Interviewer: The target is an AraC effector-binding domain-containing protein from Pseudomonadota: MHIEEVQGLCIQGVSVRTCNADEAHPGSARIGALWGDFAAQVVPHLADGAVTYGVYHHYESDLNGSYDLLVGGDVLTRHATIDAQPWSVIDIQEGPYAVFRAQGAMPNAVIEAWGRVWAHFAEPNCPDQRAYTTDFERYGPDGVVDICIALTAT

The starting design is a 64-residue minibinder: DIKEKVEKAKKAAEEAEKEFKEEVKKEKKKGKKEEYFLFVWPQFDFFKIFFYHGGKSKYYTIFF

Predicted starting complex, target first:
């Protein structure tokens, strides 16, 4: 884990509002359909070399409340922009983030990285506090995934 | 406790991935590039995993 000063970044894609209580049941879960919509509607419009993001934002409170999830990319093709697609948009908030890198065989590397996130913030003397502004997964090249957790400014 | 939850999630995810790969093989789509998307959203008691390959997708909830 390291602290990174993240620059603001605009992500465009598809979005849903949900909560973990709804996601626990197939009849009310929305995240699976959202990723399906991303694959069908957004991926064809990603520019070459674009990076995929999953951005969690607009938290009602903490992980127990409702939140928005946007799945999208950092760079869309010029054609997609000109066509004025009804993309949802979010700006990743500039500031300090705790970054947990997943490397290795997927999906286990990402699962282990989230385990490190939980362990870090569960420590009684954890020096870091979550801001609940924008949290994101950044799906980079070569199967590297960064889990970026927004921190309060000092 | 977190370690135990992580190990259970990894085992379930491996089983889900194996199942998805077998379903993809049944459809035998020639000429398609193999692309694999794996997206994981962990909340307290479960992970969400989305597999995508060549136009086929499947979504899993993994509880611990």
């Amino acid at each position: 884990m390291h602290i990174e000063e993240v620059q603001g970044l605009c992500i465009q894609g598809v979005s849903v509002r949900t909560c973990n209580a709804d996601e626990a049941h197939p009849g009310s879960a929305r995240i699976g359909a959202l990723w399906g919509d991303f694959a069908a509607q957004v991926v064809p419009h990603l520019a070459d070399g674009a990076v995929t993001y999953g951005v969690y934002h607009h938290y009602e409170s903490d992980l127990n409340g409702s939140y928005d999830l946007l799945v999208g990319g950092d760079v869309l093709t010029r054609h997609a922009t000109i066509d004025a697609q009804p993309w949802s948009v979010i700006d990743i908030q500039e500031g300090p983030y705790a970054v947990f890198r997943a490397q290795g065989a997927m999906p286990n590397a990402v699962i282990e990285a989230w385990g490190r996130v939980w362990a870090h913030f569960a420590e009684p003397n954890c020096p870091d506090q979550r801001a609940y502004t924008t949290d994101f997964e950044r799906y980079g090249p070569d199967g590297v995934v960064d889990i970026c957790i927004a921190l309060t400014a000092t | 406790d977190i370690k135990e939850k992580v190990e259970k999630a990894k085992k379930a995810a491996e089983e889900a991935e194996k199942e998805f790969k077998e379903e993809v093989k049944k459809e035998k789509k020639k000429g398609k590039k193999e692309e694999y998307f794996l997206f994981v959203w962990p909340q307290f008691d479960f992970f969400k995993i989305f597999f995508y390959h060549g136009g086929k997708s499947k979504y899993y909830t993994i509880f611990f």

Where do they meet?

Designer: The binder's helix lies against target residues N108 to W118, while its strands reach across target W35, Y56, Y67 and W114. Every structure here is a model, and every binding outcome is a computed prediction.

Interviewer: Each step mutates the best design so far, the parent. What about V to H at position 6 with Y to L at 59?

Designer: Predicted affinity decreases. In the parent, helix residue V6 touches target E112 and strand residue Y59 covers target G32. The variant cannot be placed reliably, so the cause is unclear.

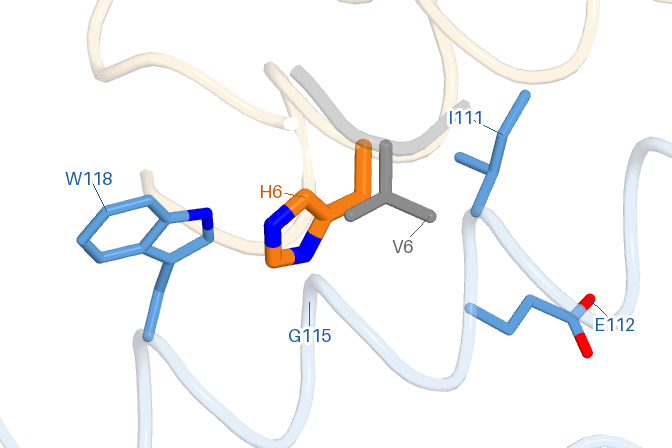
V to H at 6 near target E112 and G115, with the old side chain gray, the new one orange and target residues blue. Here and below, any dashes link polar atoms that lie close in one sampled model; the discussion ignores those that don't recur across predictions.

Interviewer: And V to S at 6, L to I at 38 and F to L at 50?

Designer: This is expected to reduce affinity. On the strands, L38 meets target M106 and P107, and F50 meets target W35 and G36. Smaller side chains at 6 and 50 might cover less surface, but the new pose is uncertain.

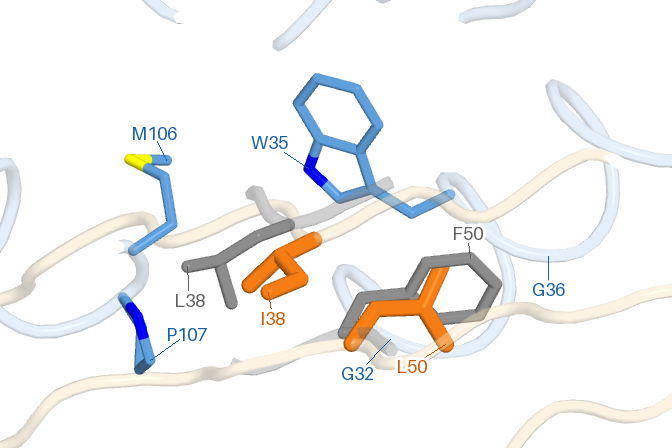
L to I at 38 and F to L at 50, with target W35, G36, M106 and P107.

Interviewer: W to H at 41 with Y to F at 59?

Designer: Predicted affinity is about unchanged, so the parent stays. On the first strand, H41 gives up tryptophan's contacts with target Y56 and W114, keeps the hydrogen bond to target Y67 and adds one to N20. F59 touches target I31 as well as G32. Gains and losses may cancel.

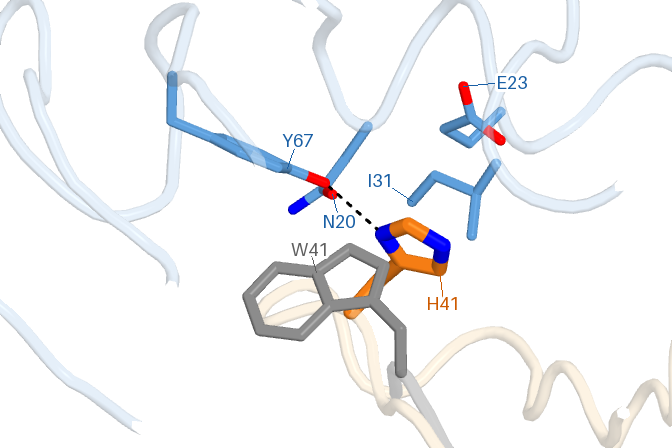
W to H at 41, with target N20, E23, I31 and Y67.

Interviewer: V to K at 6, L to I at 38 and F to R at 50?

Designer: The variant is expected to be a weaker binder. Arginine puts a charge where phenylalanine lay against target W35, which might be costly, but there is no dependable pose to check.

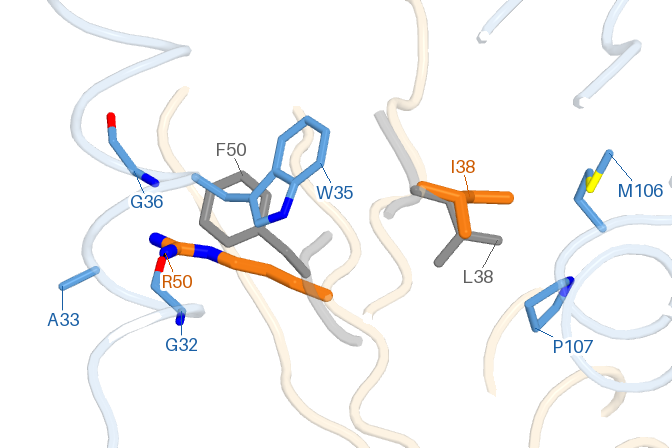
L to I at 38 and F to R at 50, with target W35, G36, M106 and P107.

Interviewer: F to W at 39 with Q to R at 43?

Designer: That is predicted to diminish binding. On the first strand, F39 touches target W35 and Q43 hydrogen-bonds to target N20. Both replacements are bulkier, though the model is too uncertain to show crowding.

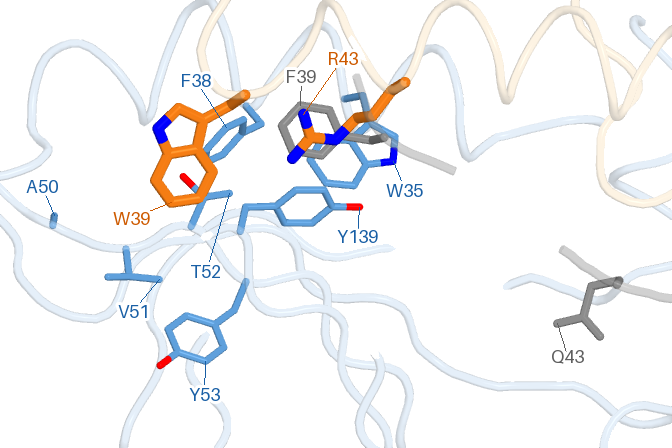
F to W at 39 and Q to R at 43, in a view including target W35, F38 and Y139.

Interviewer: F to L at 39 with K to A at 48?

Designer: Predicted affinity holds about level, and neither is kept. L39 leaves target W35 and only grazes target E137 and Y139. On the second strand, A48 loses lysine's hydrogen bond to the backbone of target E23. Binder F50 gains target A39, which may partly compensate.

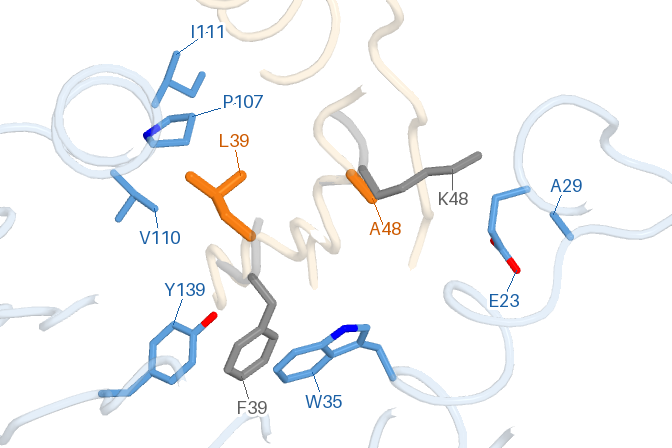
F to L at 39 and K to A at 48, with target E23, W35 and Y139.

Interviewer: Q to W at 43 alone?

Designer: Predicted affinity decreases. Glutamine's slim, polar amide may suit target N20 better than a large ring, although the variant's placement is unresolved.

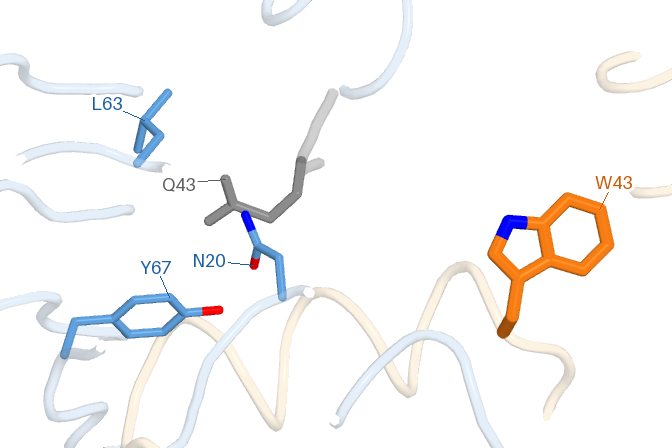
Q to W at 43, with target N20, L63 and Y67.

Interviewer: L to V at 38?

Designer: This mutation is expected to enhance affinity, giving a new parent. Valine still touches target M106 and P107, and the backbones of binder V38 and V40 now hydrogen-bond to target Y139. Binder K48 gains a salt bridge to target E23, while W41 loses target W114. A shorter side chain that favors strands may let this one settle closer.

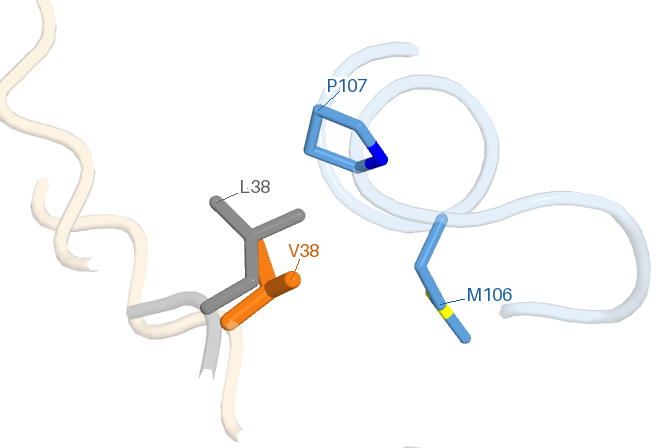
L to V at 38, with target M106 and P107.

Interviewer: F to P at 44 with K to Y at 48?

Designer: Predicted affinity increases, and both are carried forward. In the loop, proline trades contact with target L63 for N20 and may stiffen the turn. Y48 still lies against target I31 and W35 and bonds to target E23's backbone, with another hydrogen bond replacing the salt bridge. Either mutation could be responsible.

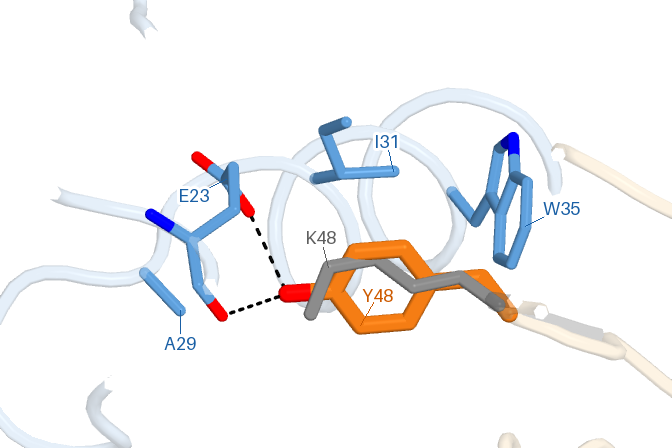
K to Y at 48, with target E23, I31 and W35.

Interviewer: W to Y at 41 with F to Y at 64?

Designer: Predicted affinity decreases sharply. By now W41 spans target W35, G54, Y56, L69 and E137, hydrogen-bonding to Y56. Tyrosine keeps only a contact with Y56. At the binder's tail, Y64 loses phenylalanine's contact with target W118. Both losses may contribute.

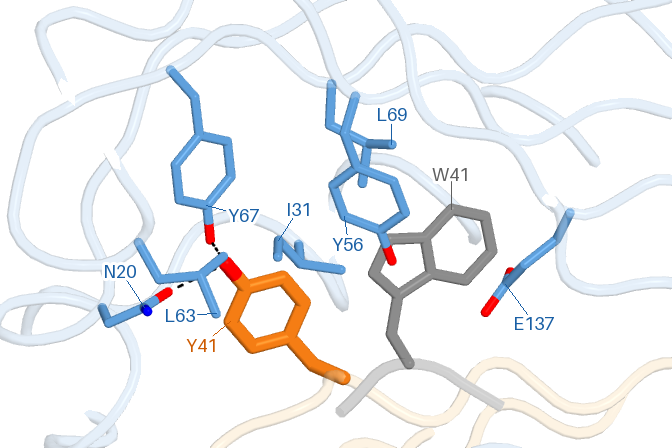
W to Y at 41, with target Y56, L69 and E137.

Interviewer: E to K at 35 with Y to F at 59?

Designer: This pair is predicted to boost binding and joins the parent. Loop residue 35 goes from no steady contact to brushing target V43 and L46. F59, lacking the hydroxyl, reaches target W35 as well as G32. That plausibly helps, though it brought no net gain alongside histidine at 41.

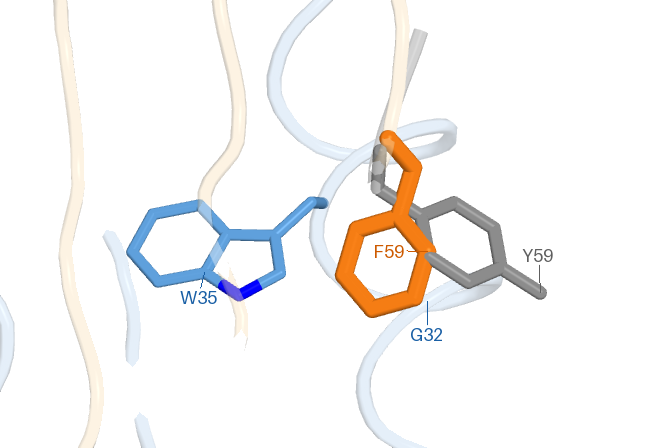
Y to F at 59, with target G32 and W35.

Interviewer: V to N at 6 with Y to E at 52?

Designer: Expect a much weaker binder. Y52, on the second strand, covers target A39 and V43, a nonpolar patch that probably disfavors glutamate. Asparagine is also a poor helix former. With no trustworthy pose, both explanations are tentative.

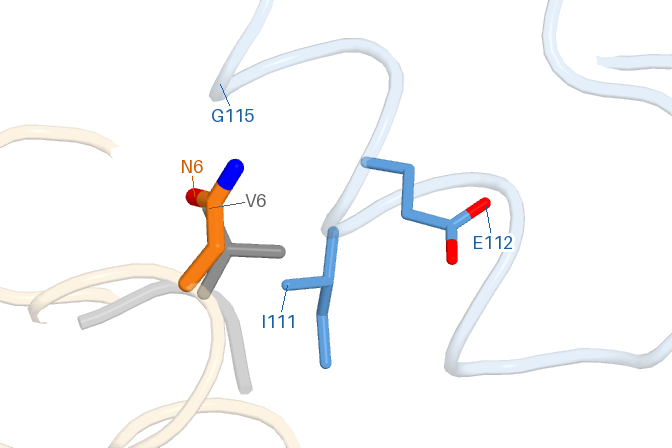
V to N at 6, with target I111, E112 and G115.

Interviewer: E to K at 22, I to V at 49 and H to F at 53?

Designer: Predicted affinity increases, so this becomes the parent. Helix position 22 and strand position 53 make no steady target contact before or after, and V49 touches target P107 as isoleucine did. Binder V40 gains P107, but two backbone hydrogen bonds to the target disappear. The contacts don't explain the gain.

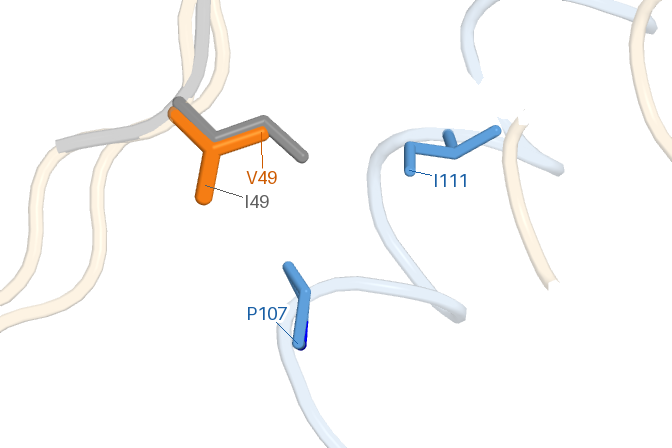
I to V at 49, with target P107 and I111.

Interviewer: Q to G at 43?

Designer: It is expected to reduce affinity. Glutamine now hydrogen-bonds to target N20 and Y67 and touches target E23. Glycine does none of this, suggesting that the side chain matters.

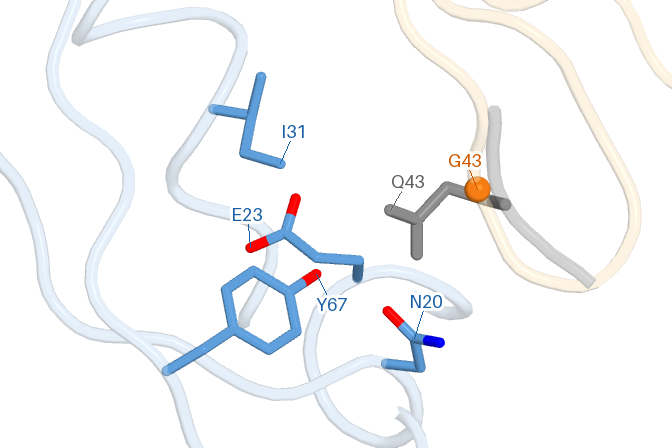
Q to G at 43, with target N20, E23 and Y67.

Interviewer: F to V at 39 with F to D at 51?

Designer: Predicted affinity decreases steeply. F39 sits among target W35, F38, T52 and Y139, whereas valine ends up by target V110, I111 and W114. On the second strand, D51 abandons target P107, probably a poor partner for a charge. Binder V40 also loses its backbone bond to target Y139.

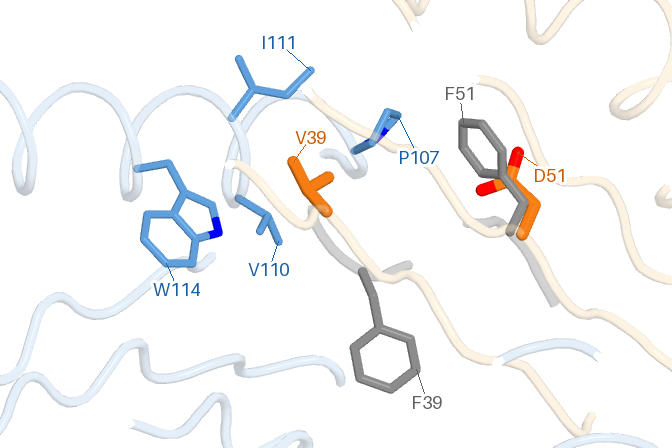
F to V at 39 and F to D at 51, with target P107, V110, I111 and W114.

Interviewer: Q to V at 43 with F to L at 59?

Designer: Together they are predicted to diminish binding. V43 still touches target E23, but its side chain cannot hydrogen-bond to target N20 or Y67. L59 keeps target G32 and loses W35. Either loss could matter.

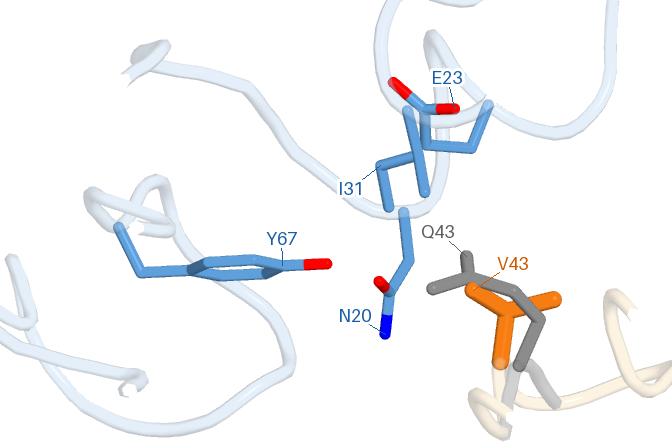
Q to V at 43, with target N20, E23 and Y67.

Interviewer: W to P at 41 with F to L at 47?

Designer: This is expected to reduce affinity greatly, and the binder shifts. Proline, which may distort the strand, only skims target N20, Y56 and Y67. On the second strand, F47 touches target I111, W114 and W118, but leucine reaches only I111.

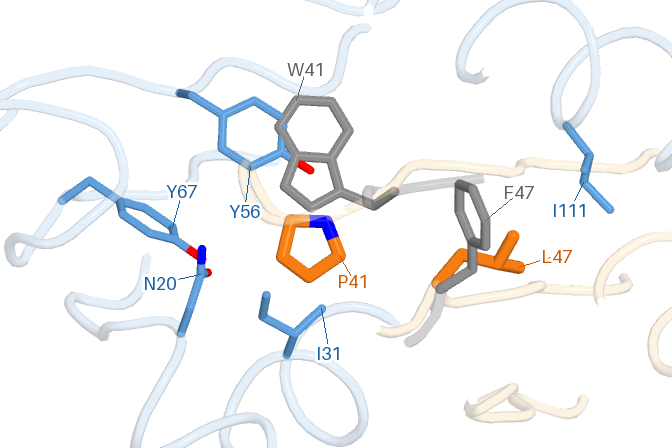
W to P at 41 and F to L at 47, with target Y56, Y67 and I111.

Interviewer: I to V at 2, V to H at 38 and V to I at 40?

Designer: The result is expected to be a far weaker binder. In the helix, V2 keeps target G115 and W118 but loses A119. H38 leaves target M106 and P107, while I40 loses target P107, V110 and the backbone bond to Y139. The strand may lack room for larger side chains here.

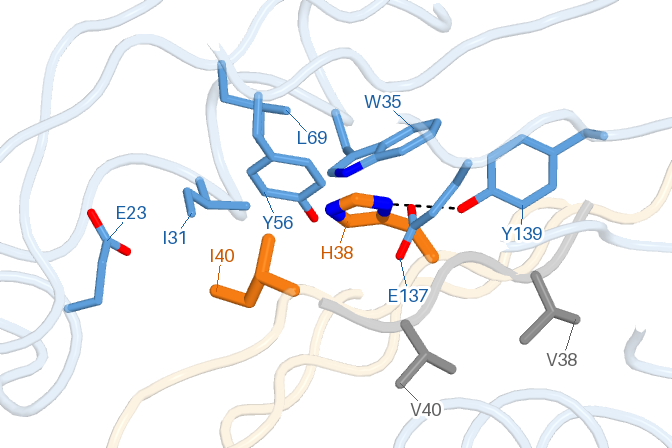
V to H at 38 and V to I at 40, with target Y56, E137 and Y139.

Interviewer: F to Y at 37, V to Y at 49 and F to L at 51?

Designer: Predicted affinity decreases markedly, and the pose moves. On the first strand, Y37 leaves target V43 and scarcely meets Y139. Y49 keeps target P107, but L51 loses it. Binder K10 and E14 also lose their hydrogen bonds to target N108, so the disruption spreads to the helix.

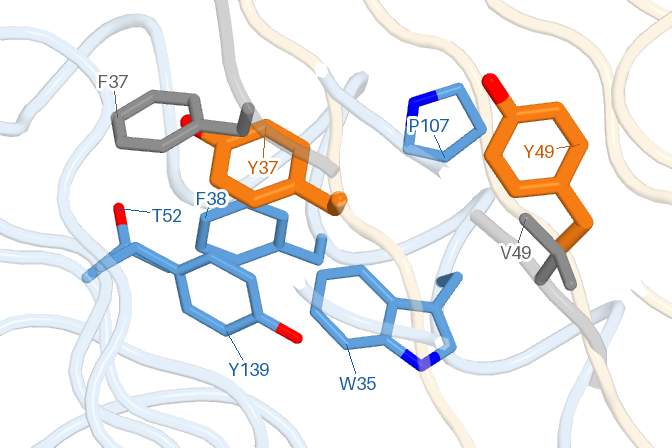
F to Y at 37 and V to Y at 49, with target W35, P107 and Y139.

Interviewer: Which design comes out best?

Designer: The parent from step 13: DIKEKVEKAKKAAEEAEKEFKKEVKKEKKKGKKEKYFVFVWPQPDFFYVFFYFGGKSKFYTIFF

It carries K22, K35, V38, P44, Y48, V49, F53 and F59. Its modeled interface is confident, and it is expected to be a much stronger binder than the start.

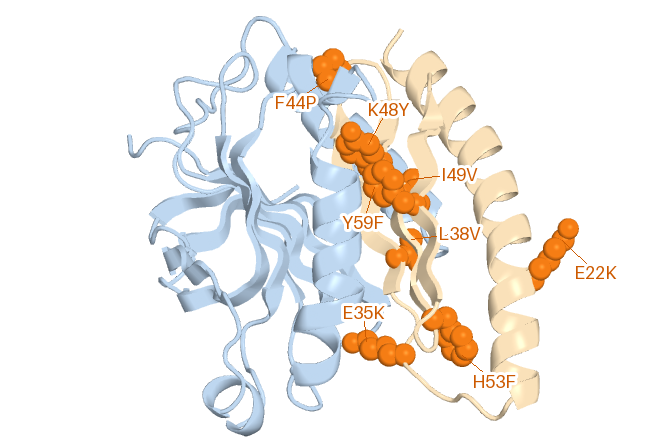
The final complex, with the target pale blue, the binder pale orange and side chains that differ from the start as orange spheres.

Interviewer: What does this target want from a binder?

Designer: The predictions favor compact valines at binder positions 38 and 40, beside target P107, with the strand backbone bonding to target Y139. They favor glutamine at 43 for target N20 and Y67, and accept tyrosine at 48 for target E23. Aromatics cover much of the rest: binder F39, F50 and F59 at target W35, W41 at Y56, F47 and F64 at W118, F51 at P107, and Y52 at A39 and V43. On the helix, binder I2 and V6 supply nonpolar contact, while K10 and E14 bond to target N108.

The predictions disfavor removing or enlarging the side chain at 43, polar residues at 6, charges at 50 to 52, and tyrosine or proline at 41, though histidine at 41 and leucine at 39 were tolerated in earlier pairs. Only the mutations at 38 and 43 appear alone, so the other preferences are less certain.